# Editing a nanobody against a ribonucleoside-diphosphate reductase

The target was ribonucleoside-diphosphate reductase from Pseudonocardiaceae, possibly a single domain of it: MPQDVTDAAPVTPTRSRRRLPRVRSGYRLDVDIGGTEFGMTVNVDGDQRLGAVFLDHSKHGSFTHGLVATISELLSTALAYGMPVDEFVERFLHTRFDPCGLTSDPDIRWAASPMDYLARRIGKDFLPRQRQITLGITDANTAAVTA

The starting nanobody (VHH), numbered sequentially along the chain, was: EVQLVESGGGLVQAGDSLRLSCTASGRTFFIFAMAWFRQAPGKEREFVSVIKMVGGITDYADSVRGRFSISADSAKNTVYLQMNSLKPEDTAVYYCAVRVDRPSSQLYREKYLDHWGQGTQVTVSS

Predicted starting complex, target first:
């Protein structure tokens, strides 16, 4: 940790990959989005901060499965290189593509796409309530009821 | 099986402070959140406070906001409730509860908590 401003190395923008422990911690859920089933896995580091996110589709070998797996690798790589969770959520929130519609998640009854759903789930779990309200993930009126 | 052990309850006078603690032990599990509820004599059990272990996000019932503070030590699977400026109406049995393995945004409702402690009595006299 530099404690002296004069010792800062301005030429070195350090881009290091954060490593998760070999034994991963976090949670997993299954969710139906517009009639299609997805799995979502969330890993956290030792400080309970978001470390990796995976979205999967159960039909191996399909075009859709391959794309979802590739996107999951890119998302987790971005987080490993330090993408702020706030920016992560904001970038993918409201993304629109099929499948979309009603979801089986009681906290997120509607999603514009699997990526919109993922952004909403991560935002609810990892962002402060005020930030969720600002982003439109949580209603200010329902937030008062949850208190 | 998950077991929750509360401690720190007692008899105090109005205006005093107390600190409750609750430790979760048992089988390997991911603790998503830990919460405090309370039940006064003749009343239904009510939400007090919750902390989501991911990110340390906290929330409070309006009746305690500003007076109570929840915190956690994730390494010890322990949650604390600092109760300041206690009032006679805070008299209740305080229950610790935990949500494991799956997220929820509705942890102010009892049915979304998976395991419960036996409670610790807090009595606030005038």
């Amino acid at each position: 940790m530099p404690q002296d401003v004069t010792d800062a190395a301005p030429v070195t923008p350090t881009r290091s990959r954060r490593r998760l422990p070999r034994v991963r911690s976090g949670y997993r859920l299954d969710v139906d989005i517009g009639g299609t089933e997805f799995g979502m896995t969330v890993n956290v580091d030792g400080d309970q901060r978001l470390g990796a996110v995976f979205l999967d589709h159960s039909k191996h070998g399909s075009f859709t499965h391959g794309l979802v797996a590739t996107i999951s690798e890119l998302l987790s790589t971005a987080l490993a290189y330090g993408m702020p969770v706030d920016e992560f959520v904001e970038r993918f929130l409201h993304t629109r593509f099929d499948p979309c519609g009603l979801t089986s998640d009681p906290d997120i009854r509607w999603a514009a796409s699997p990526m919109d759903y993922l952004a909403r789930r991560i935002g609810k779990d990892f962002l402060p309530r005020q930030r969720q309200i600002t982003l439109g993930i949580t209603d200010a009126n329902t937030a008062a009821v949850t208190a | 099986e998950v077991q929750l052990v509360e401690s720190g309850g007692g008899l105090v006078q109005a205006g005093d402070s107390l600190r409750l603690s609750c430790t979760a032990s048992g089988r390997t599990f991911f603790i998503f959140a830990m919460a405090w509820f309370r039940q006064a004599p003749g009343k239904e059990r009510e939400f007090v406070s919750v902390i989501k272990m991911v990110g340390g996000i906290t929330d409070y019932a309006d009746s305690v906001r500003g007076r109570f503070s929840i915190s956690a030590d994730s390494a010890k699977n322990t949650v604390y409730l600092q109760m300041n400026s206690l009032k006679p109406e805070d008299t209740a049995v305080y229950y610790c509860a935990v949500r494991v393995d799956r997220p929820s945004s509705q942890l102010y409702r009892e049915k979304y908590l998976d395991h419960w402690g036996q409670g610790t009595q807090v009595t606030v006299s005038s």

All structures and effects on binding described here were computed predictions, not measurements.

## Trial 1: S105T

The S105T variant was predicted to bind the target less well than the starting design. In the binder's CDR3, S105 had lain against the target's loop residue D107, hydrogen bonding to it through both backbone and side chain. Threonine keeps the hydroxyl but adds a methyl branch, which may have crowded that arrangement. The variant could not be placed reliably on the target, and the edit was dropped.

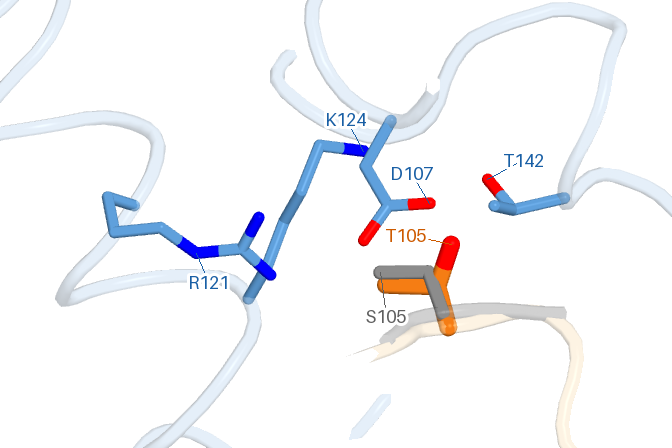
S105T near the target's D107, R121 and K124, with the old side chain gray, the new one orange and target residues blue. Dashes in these pictures mark polar contacts in a single prediction; only those that persist from model to model count as bonds in the text.

## Trial 2: G55S

Against the working design, still the starting sequence, G55S was predicted to make a far poorer binder. G55, in CDR2, had formed a backbone-to-backbone hydrogen bond with the target's Q48. Glycine allows backbone angles that other residues resist, so this particular loop arrangement may have depended on it. No dependable model of the complex emerged, and glycine stayed.

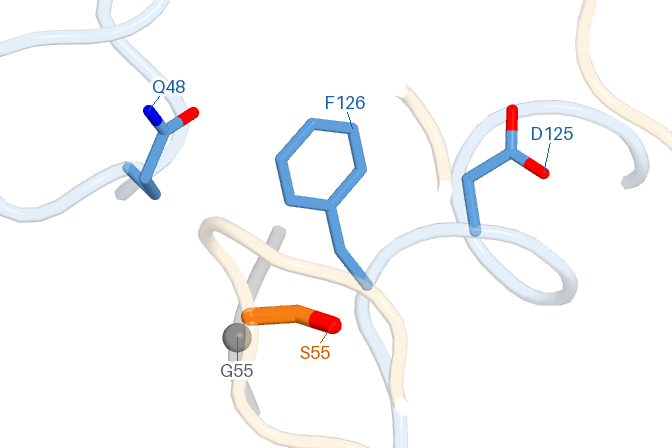
G55S overlaid on the earlier design's pose, near the target's Q48, D125 and F126.

## Trial 3: Y108I

The computed effect of Y108I on binding was strongly unfavorable. The CDR3 tyrosine had rested against V145 in the target's C-terminal tail. Isoleucine is hydrophobic too, but shorter and branched, and perhaps could not replace the ring with CDR3 arranged as it was. The variant's position on the target was uncertain, and it was set aside.

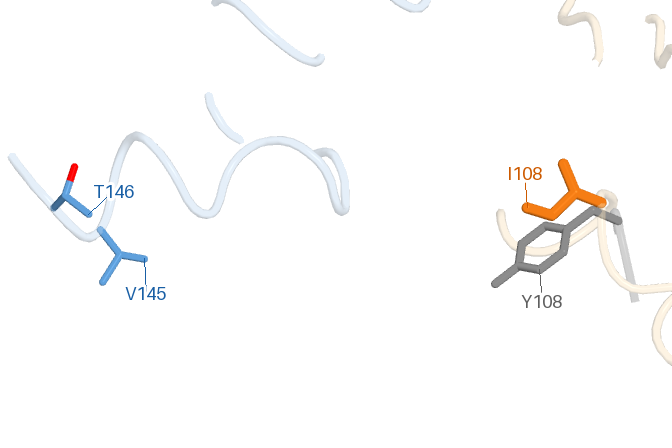
Y108I near the target's V145 and T146.

## Trial 4: F32H

With F32H, the modelled interface bound much more weakly. F32, in CDR1, had packed against the target's strand residue Y27 and helix residue D125. Histidine retains a flat ring, but a smaller and more polar one, probably a poorer partner for the tyrosine. No convincing binding arrangement was found, so phenylalanine remained.

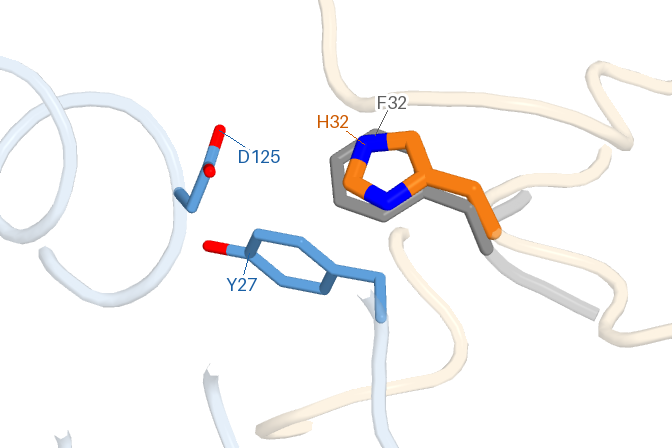
F32H near the target's Y27 and D125.

## Trial 5: F32K

F32K was expected to leave the nanobody a much poorer binder than the working design. Lysine could in principle pair with the target's D125, but it gave up the ring that had met the target's Y27, and the complex could not be modelled with confidence. Together with the histidine result, this suggested a need for a large nonpolar surface here. The edit was discarded.

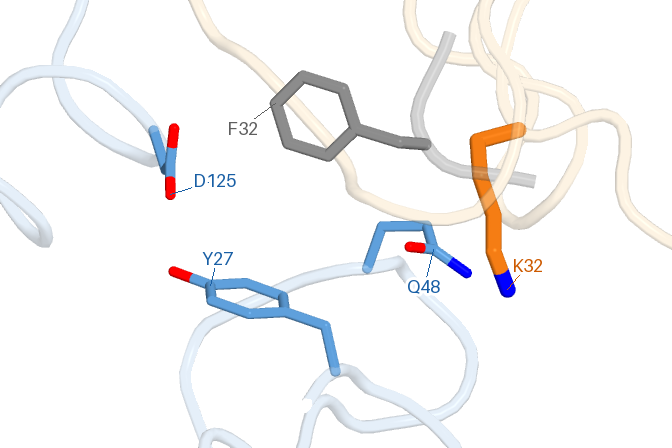
F32K near the target's Y27, Q48 and D125.

## Trial 6: K52L/G55A/D59G/S105A

The predicted effect of K52L/G55A/D59G/S105A was heavily unfavorable. In CDR2, K52 had hydrogen bonded to the backbone of the target's K124, G55 had bonded to the target's Q48, and D59 had only grazed the target's R129. Leucine cannot reproduce lysine's side-chain bond, and alanine at 105 removed the hydroxyl that had engaged the target's D107. Losing these polar anchors may have mattered, but with four edits and no reliable structure, none could be singled out. All were dropped.

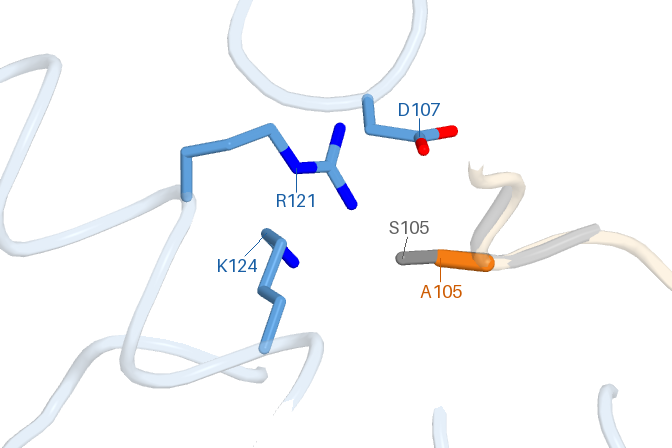
S105A overlaid on the earlier design's pose, near the target's D107, R121 and K124.

## Trial 7: V54P/S105D/Q106R/Y108I

For the V54P/S105D/Q106R/Y108I variant, the interface was predicted to bind better, and this became the working design.

The binder's new D105 formed salt bridges with R121 and K124 on the target's helix. It kept its backbone bond to the target's D107, although its negative charge now lay close to that residue and to the target's D125. Next door, the binder's R106 turned glutamine's hydrogen bond with the target's D107 into a salt bridge, and also packed against the target's P106 and bonded to its backbone. The two edits thus presented complementary charges to a patch with both basic and acidic residues.

The binder's I108 met the target's A147 as well as V145. In CDR2, P54 kept valine's contact with the target's F126 but lost the one with D125, while M53 gained the target's Q48 and I57 left its P128. Charge pairing was a plausible source of the gain, though no edit was isolated. Y108I, so damaging alone in the predictions, was acceptable in this company.

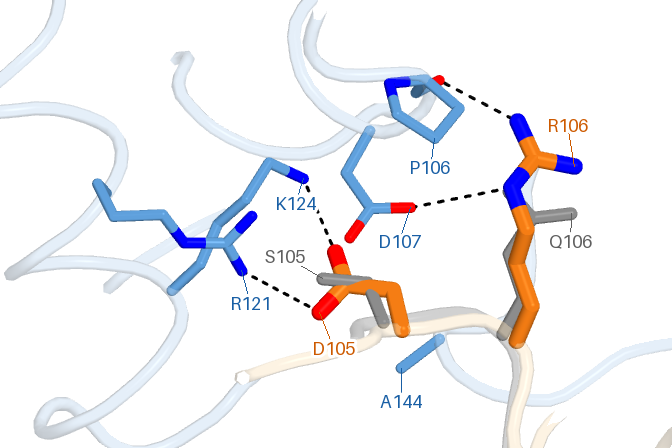
S105D and Q106R near the target's P106, D107, R121 and K124.

## Trial 8: F30G/I57K/D105M/I108N

Relative to the new working design, F30G/I57K/D105M/I108N was predicted to give a far weaker binder. Glycine removed the CDR1 ring that had covered the target's G26, Y27 and V44. Methionine could not keep the salt bridges to the target's R121 and K124, and asparagine put a polar group where isoleucine had met the target's V145 and A147. I57, in CDR2, had made only glancing contacts. Any of these changes could have contributed, and no trustworthy complex was obtained. The set was rejected.

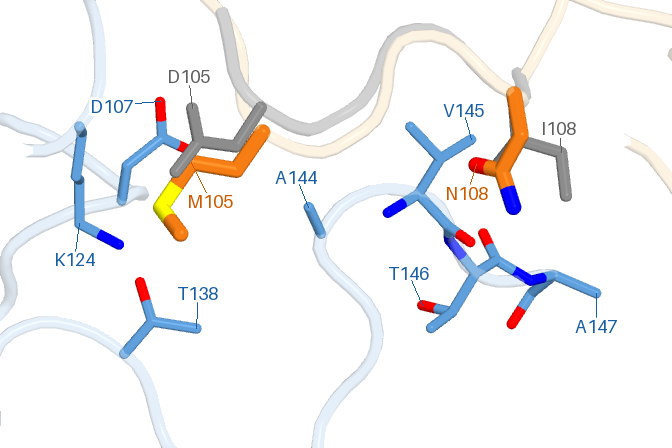
D105M and I108N overlaid on the earlier design's pose, near the target's D107, K124, V145 and A147.

## Trial 9: F30Y/G55N/P103S/I108L

The computed effect of F30Y/G55N/P103S/I108L on binding was sharply negative. In CDR3, P103 had nestled against the target's Y27, L29 and R121, and serine offered neither its nonpolar ring nor its rigidity. Tyrosine added a hydroxyl to the binder's F30 beside the target's strands, asparagine enlarged the lightly contacting G55, and leucine reshaped the side chain facing the target's tail. The variant found no well-defined placement, leaving the cause unresolved, and it was not kept.

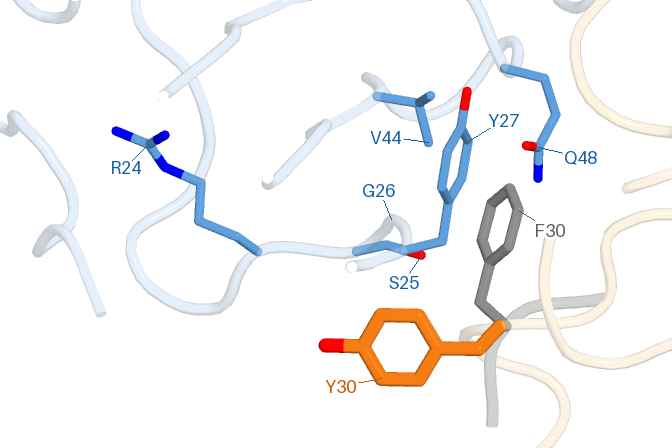
F30Y overlaid on the earlier design's pose, near the target's G26, Y27, V44 and Q48.

## Trial 10: G55S/I57F/R102D/L107F

With G55S/I57F/R102D/L107F, the interface was predicted to bind far worse. All four original residues had only brushed the target: G55 and I57 around its D125, R102 at its Y27 and R28, and L107 at its V145. Two bulky rings and a charge reversal might have disturbed CDR2 and CDR3, but such faint contacts did not explain the result, and the variant yielded no reliable structure. The working design stood.

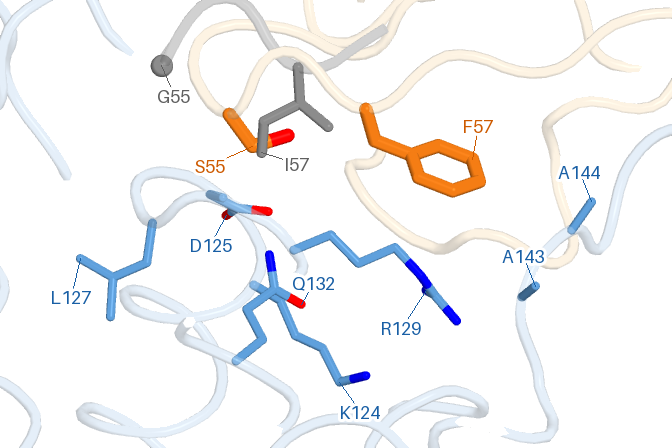
I57F and G55S near the target's K124, D125, L127, R129 and Q132.

## Trial 11: I108L

I108L was predicted to leave binding about where the working design had it. Leucine still packed against the target's V145 but no longer against A147, and the binder's framework residue S74 lost contact with the target's Q48. Either aliphatic shape seemed adequate here, which made I108L an unlikely sole cause of the drop in trial 9. Isoleucine was retained.

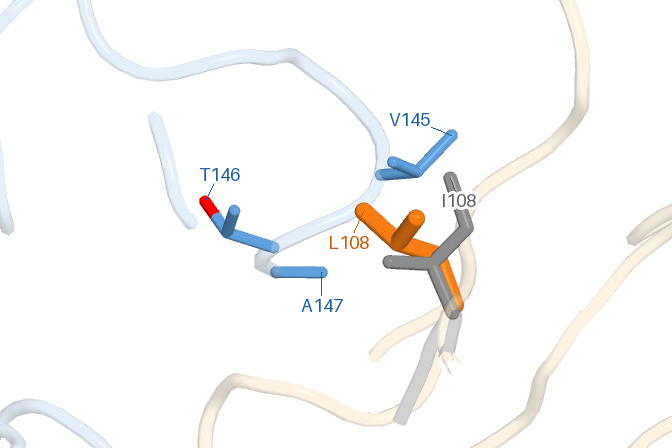
I108L near the target's V145, T146 and A147.

## Trial 12: M53R

The modelled effect of M53R on binding was unfavorable. Arginine at this CDR2 position lay against the target's Q48, as methionine had, but added a charge without gaining a salt bridge. The binder's S74 also lost the target's Q48, and its I108 lost the target's A147, hinting at a small shift across the interface. Methionine stayed.

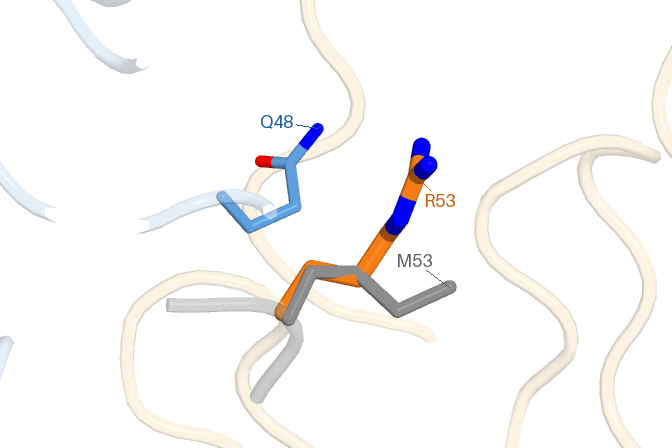
M53R near the target's Q48.

## Trial 13: G55N

For the G55N variant, the predicted interface bound worse. Where glycine had only skimmed the target, asparagine hydrogen bonded to the backbone of its K124, D125 and L127 and packed against D125 and F126. The binder's F29, I57 and D59 gained contacts too. However, its F32 came away from the target's Y27, and both M53 and S74 left the target's Q48. That lost packing may have outweighed the new hydrogen bonds, and the edit was not adopted.

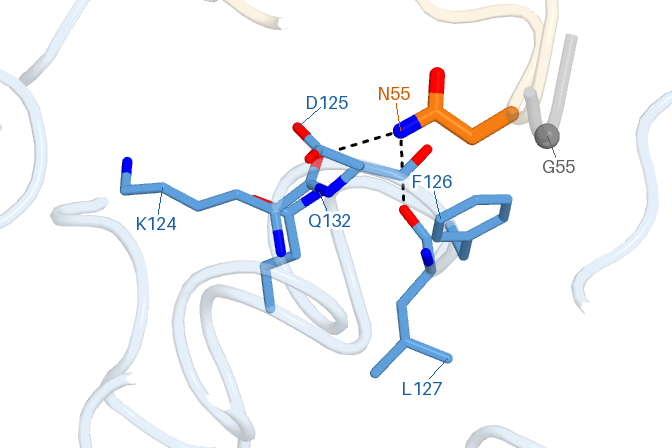
G55N near the target's K124, D125, F126 and L127.

## Trial 14: G55S

Against the working design, G55S was predicted to make a far better binder, and it was carried forward. Serine formed a backbone-to-backbone hydrogen bond with the target's D125 and packed against F126. The binder's F30, P54 and I57 gained contacts with the target's Q48, D125 and R129, respectively. Its F32 lost the target's D125, M53 lost Q48 and P103 lost Y27, but F32 stayed on Y27, unlike with asparagine.

The same edit had been strongly unfavorable in the model in trial 2, when glycine was bonded to the target's Q48. After trial 7 that bond was gone, and the neighboring P54 may have shaped the loop to accept a small side chain. Serine's presence in trial 10 suggested that the other edits there had overridden its benefit.

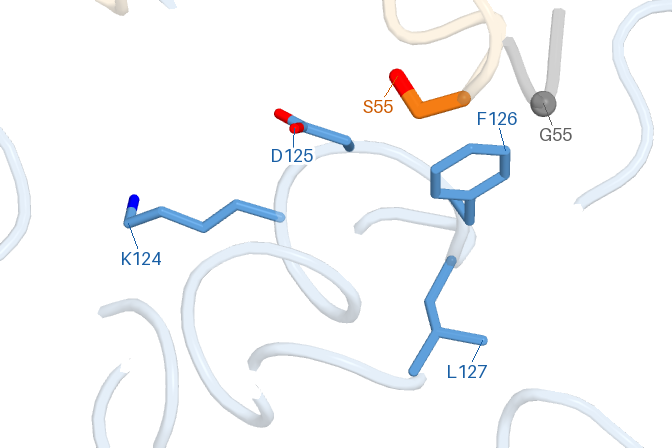
G55S near the target's K124, D125, F126 and L127.

## Trial 15: R109L

The computed effect of R109L was favorable, and it joined the working design. Both side chains at this CDR3 position packed against the target's terminal A147. Leucine may suit that small nonpolar residue better than a long, charged arginine does. The contacts alone did not account for the gain, since the binder's F30 lost the target's V44 and its S55 lost the target's F126.

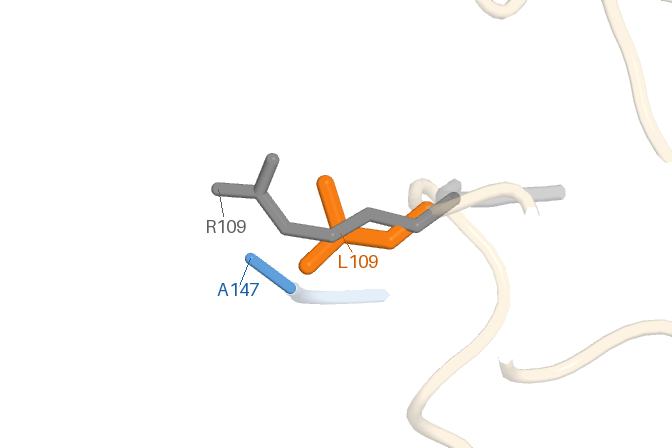
R109L near the target's A147.

## Trial 16: I108V

With I108V, the interface was predicted to bind essentially no differently. Valine preserved isoleucine's packing against the target's V145 and T146 and the backbone-to-backbone hydrogen bond with T146. It also touched the target's A147, while the binder's R102 lost a salt bridge to the target's D105. With no clear advantage for valine, isoleucine stayed.

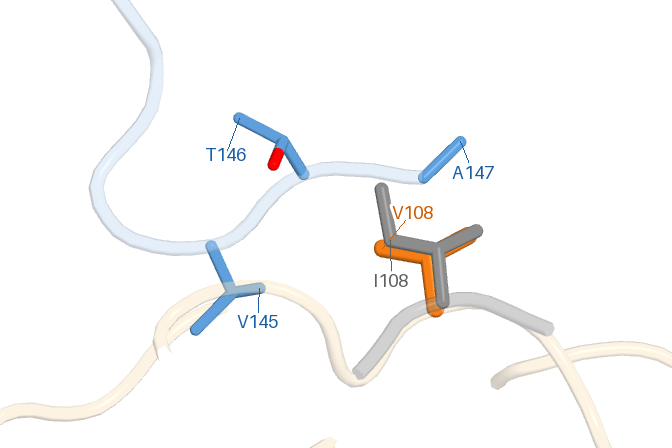
I108V near the target's V145, T146 and A147.

## The resulting design and what the target favored

The best design carried V54P/G55S/S105D/Q106R/Y108I/R109L. It had a confidently modelled interface and was predicted to bind far better than the start.

Its sequence was: EVQLVESGGGLVQAGDSLRLSCTASGRTFFIFAMAWFRQAPGKEREFVSVIKMPSGITDYADSVRGRFSISADSAKNTVYLQMNSLKPEDTAVYYCAVRVDRPSDRLILEKYLDHWGQGTQVTVSS

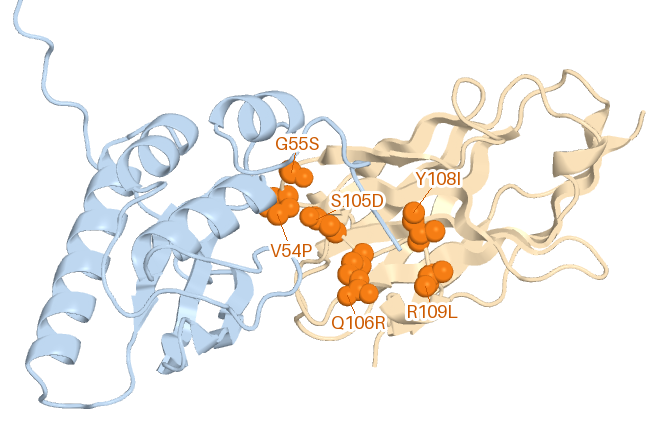
The whole final complex, with the target pale blue, the binder pale orange and the side chains that differ from the start as orange spheres.

The predictions favored nonpolar rings against the target's strands: the binder's F30 and F32 on Y27, and its P103 on L29 and the adjacent helix. At that helix they favored a compact CDR2, with P54 against the target's D125 and F126 and a small serine at 55 bonding to the backbone of D125. The serine helped only after the edits of trial 7.

In CDR3, the favored design paired an aspartate at 105 with the target's K124 and an arginine at 102 with the target's D105. The binder's R106, first seen bridging to the target's D107, ended up against A147. Along the target's tail, V145 to A147, the predictions favored aliphatic side chains at binder positions 107 to 109, supported by backbone hydrogen bonds to T146. Leucine and valine each matched isoleucine at 108.

The predictions argued against histidine or lysine at binder position 32, arginine at 53, asparagine at 55 and threonine at 105. Combinations that removed F30, P103 or D105 from the binder also fared badly, although those edits were never tested alone.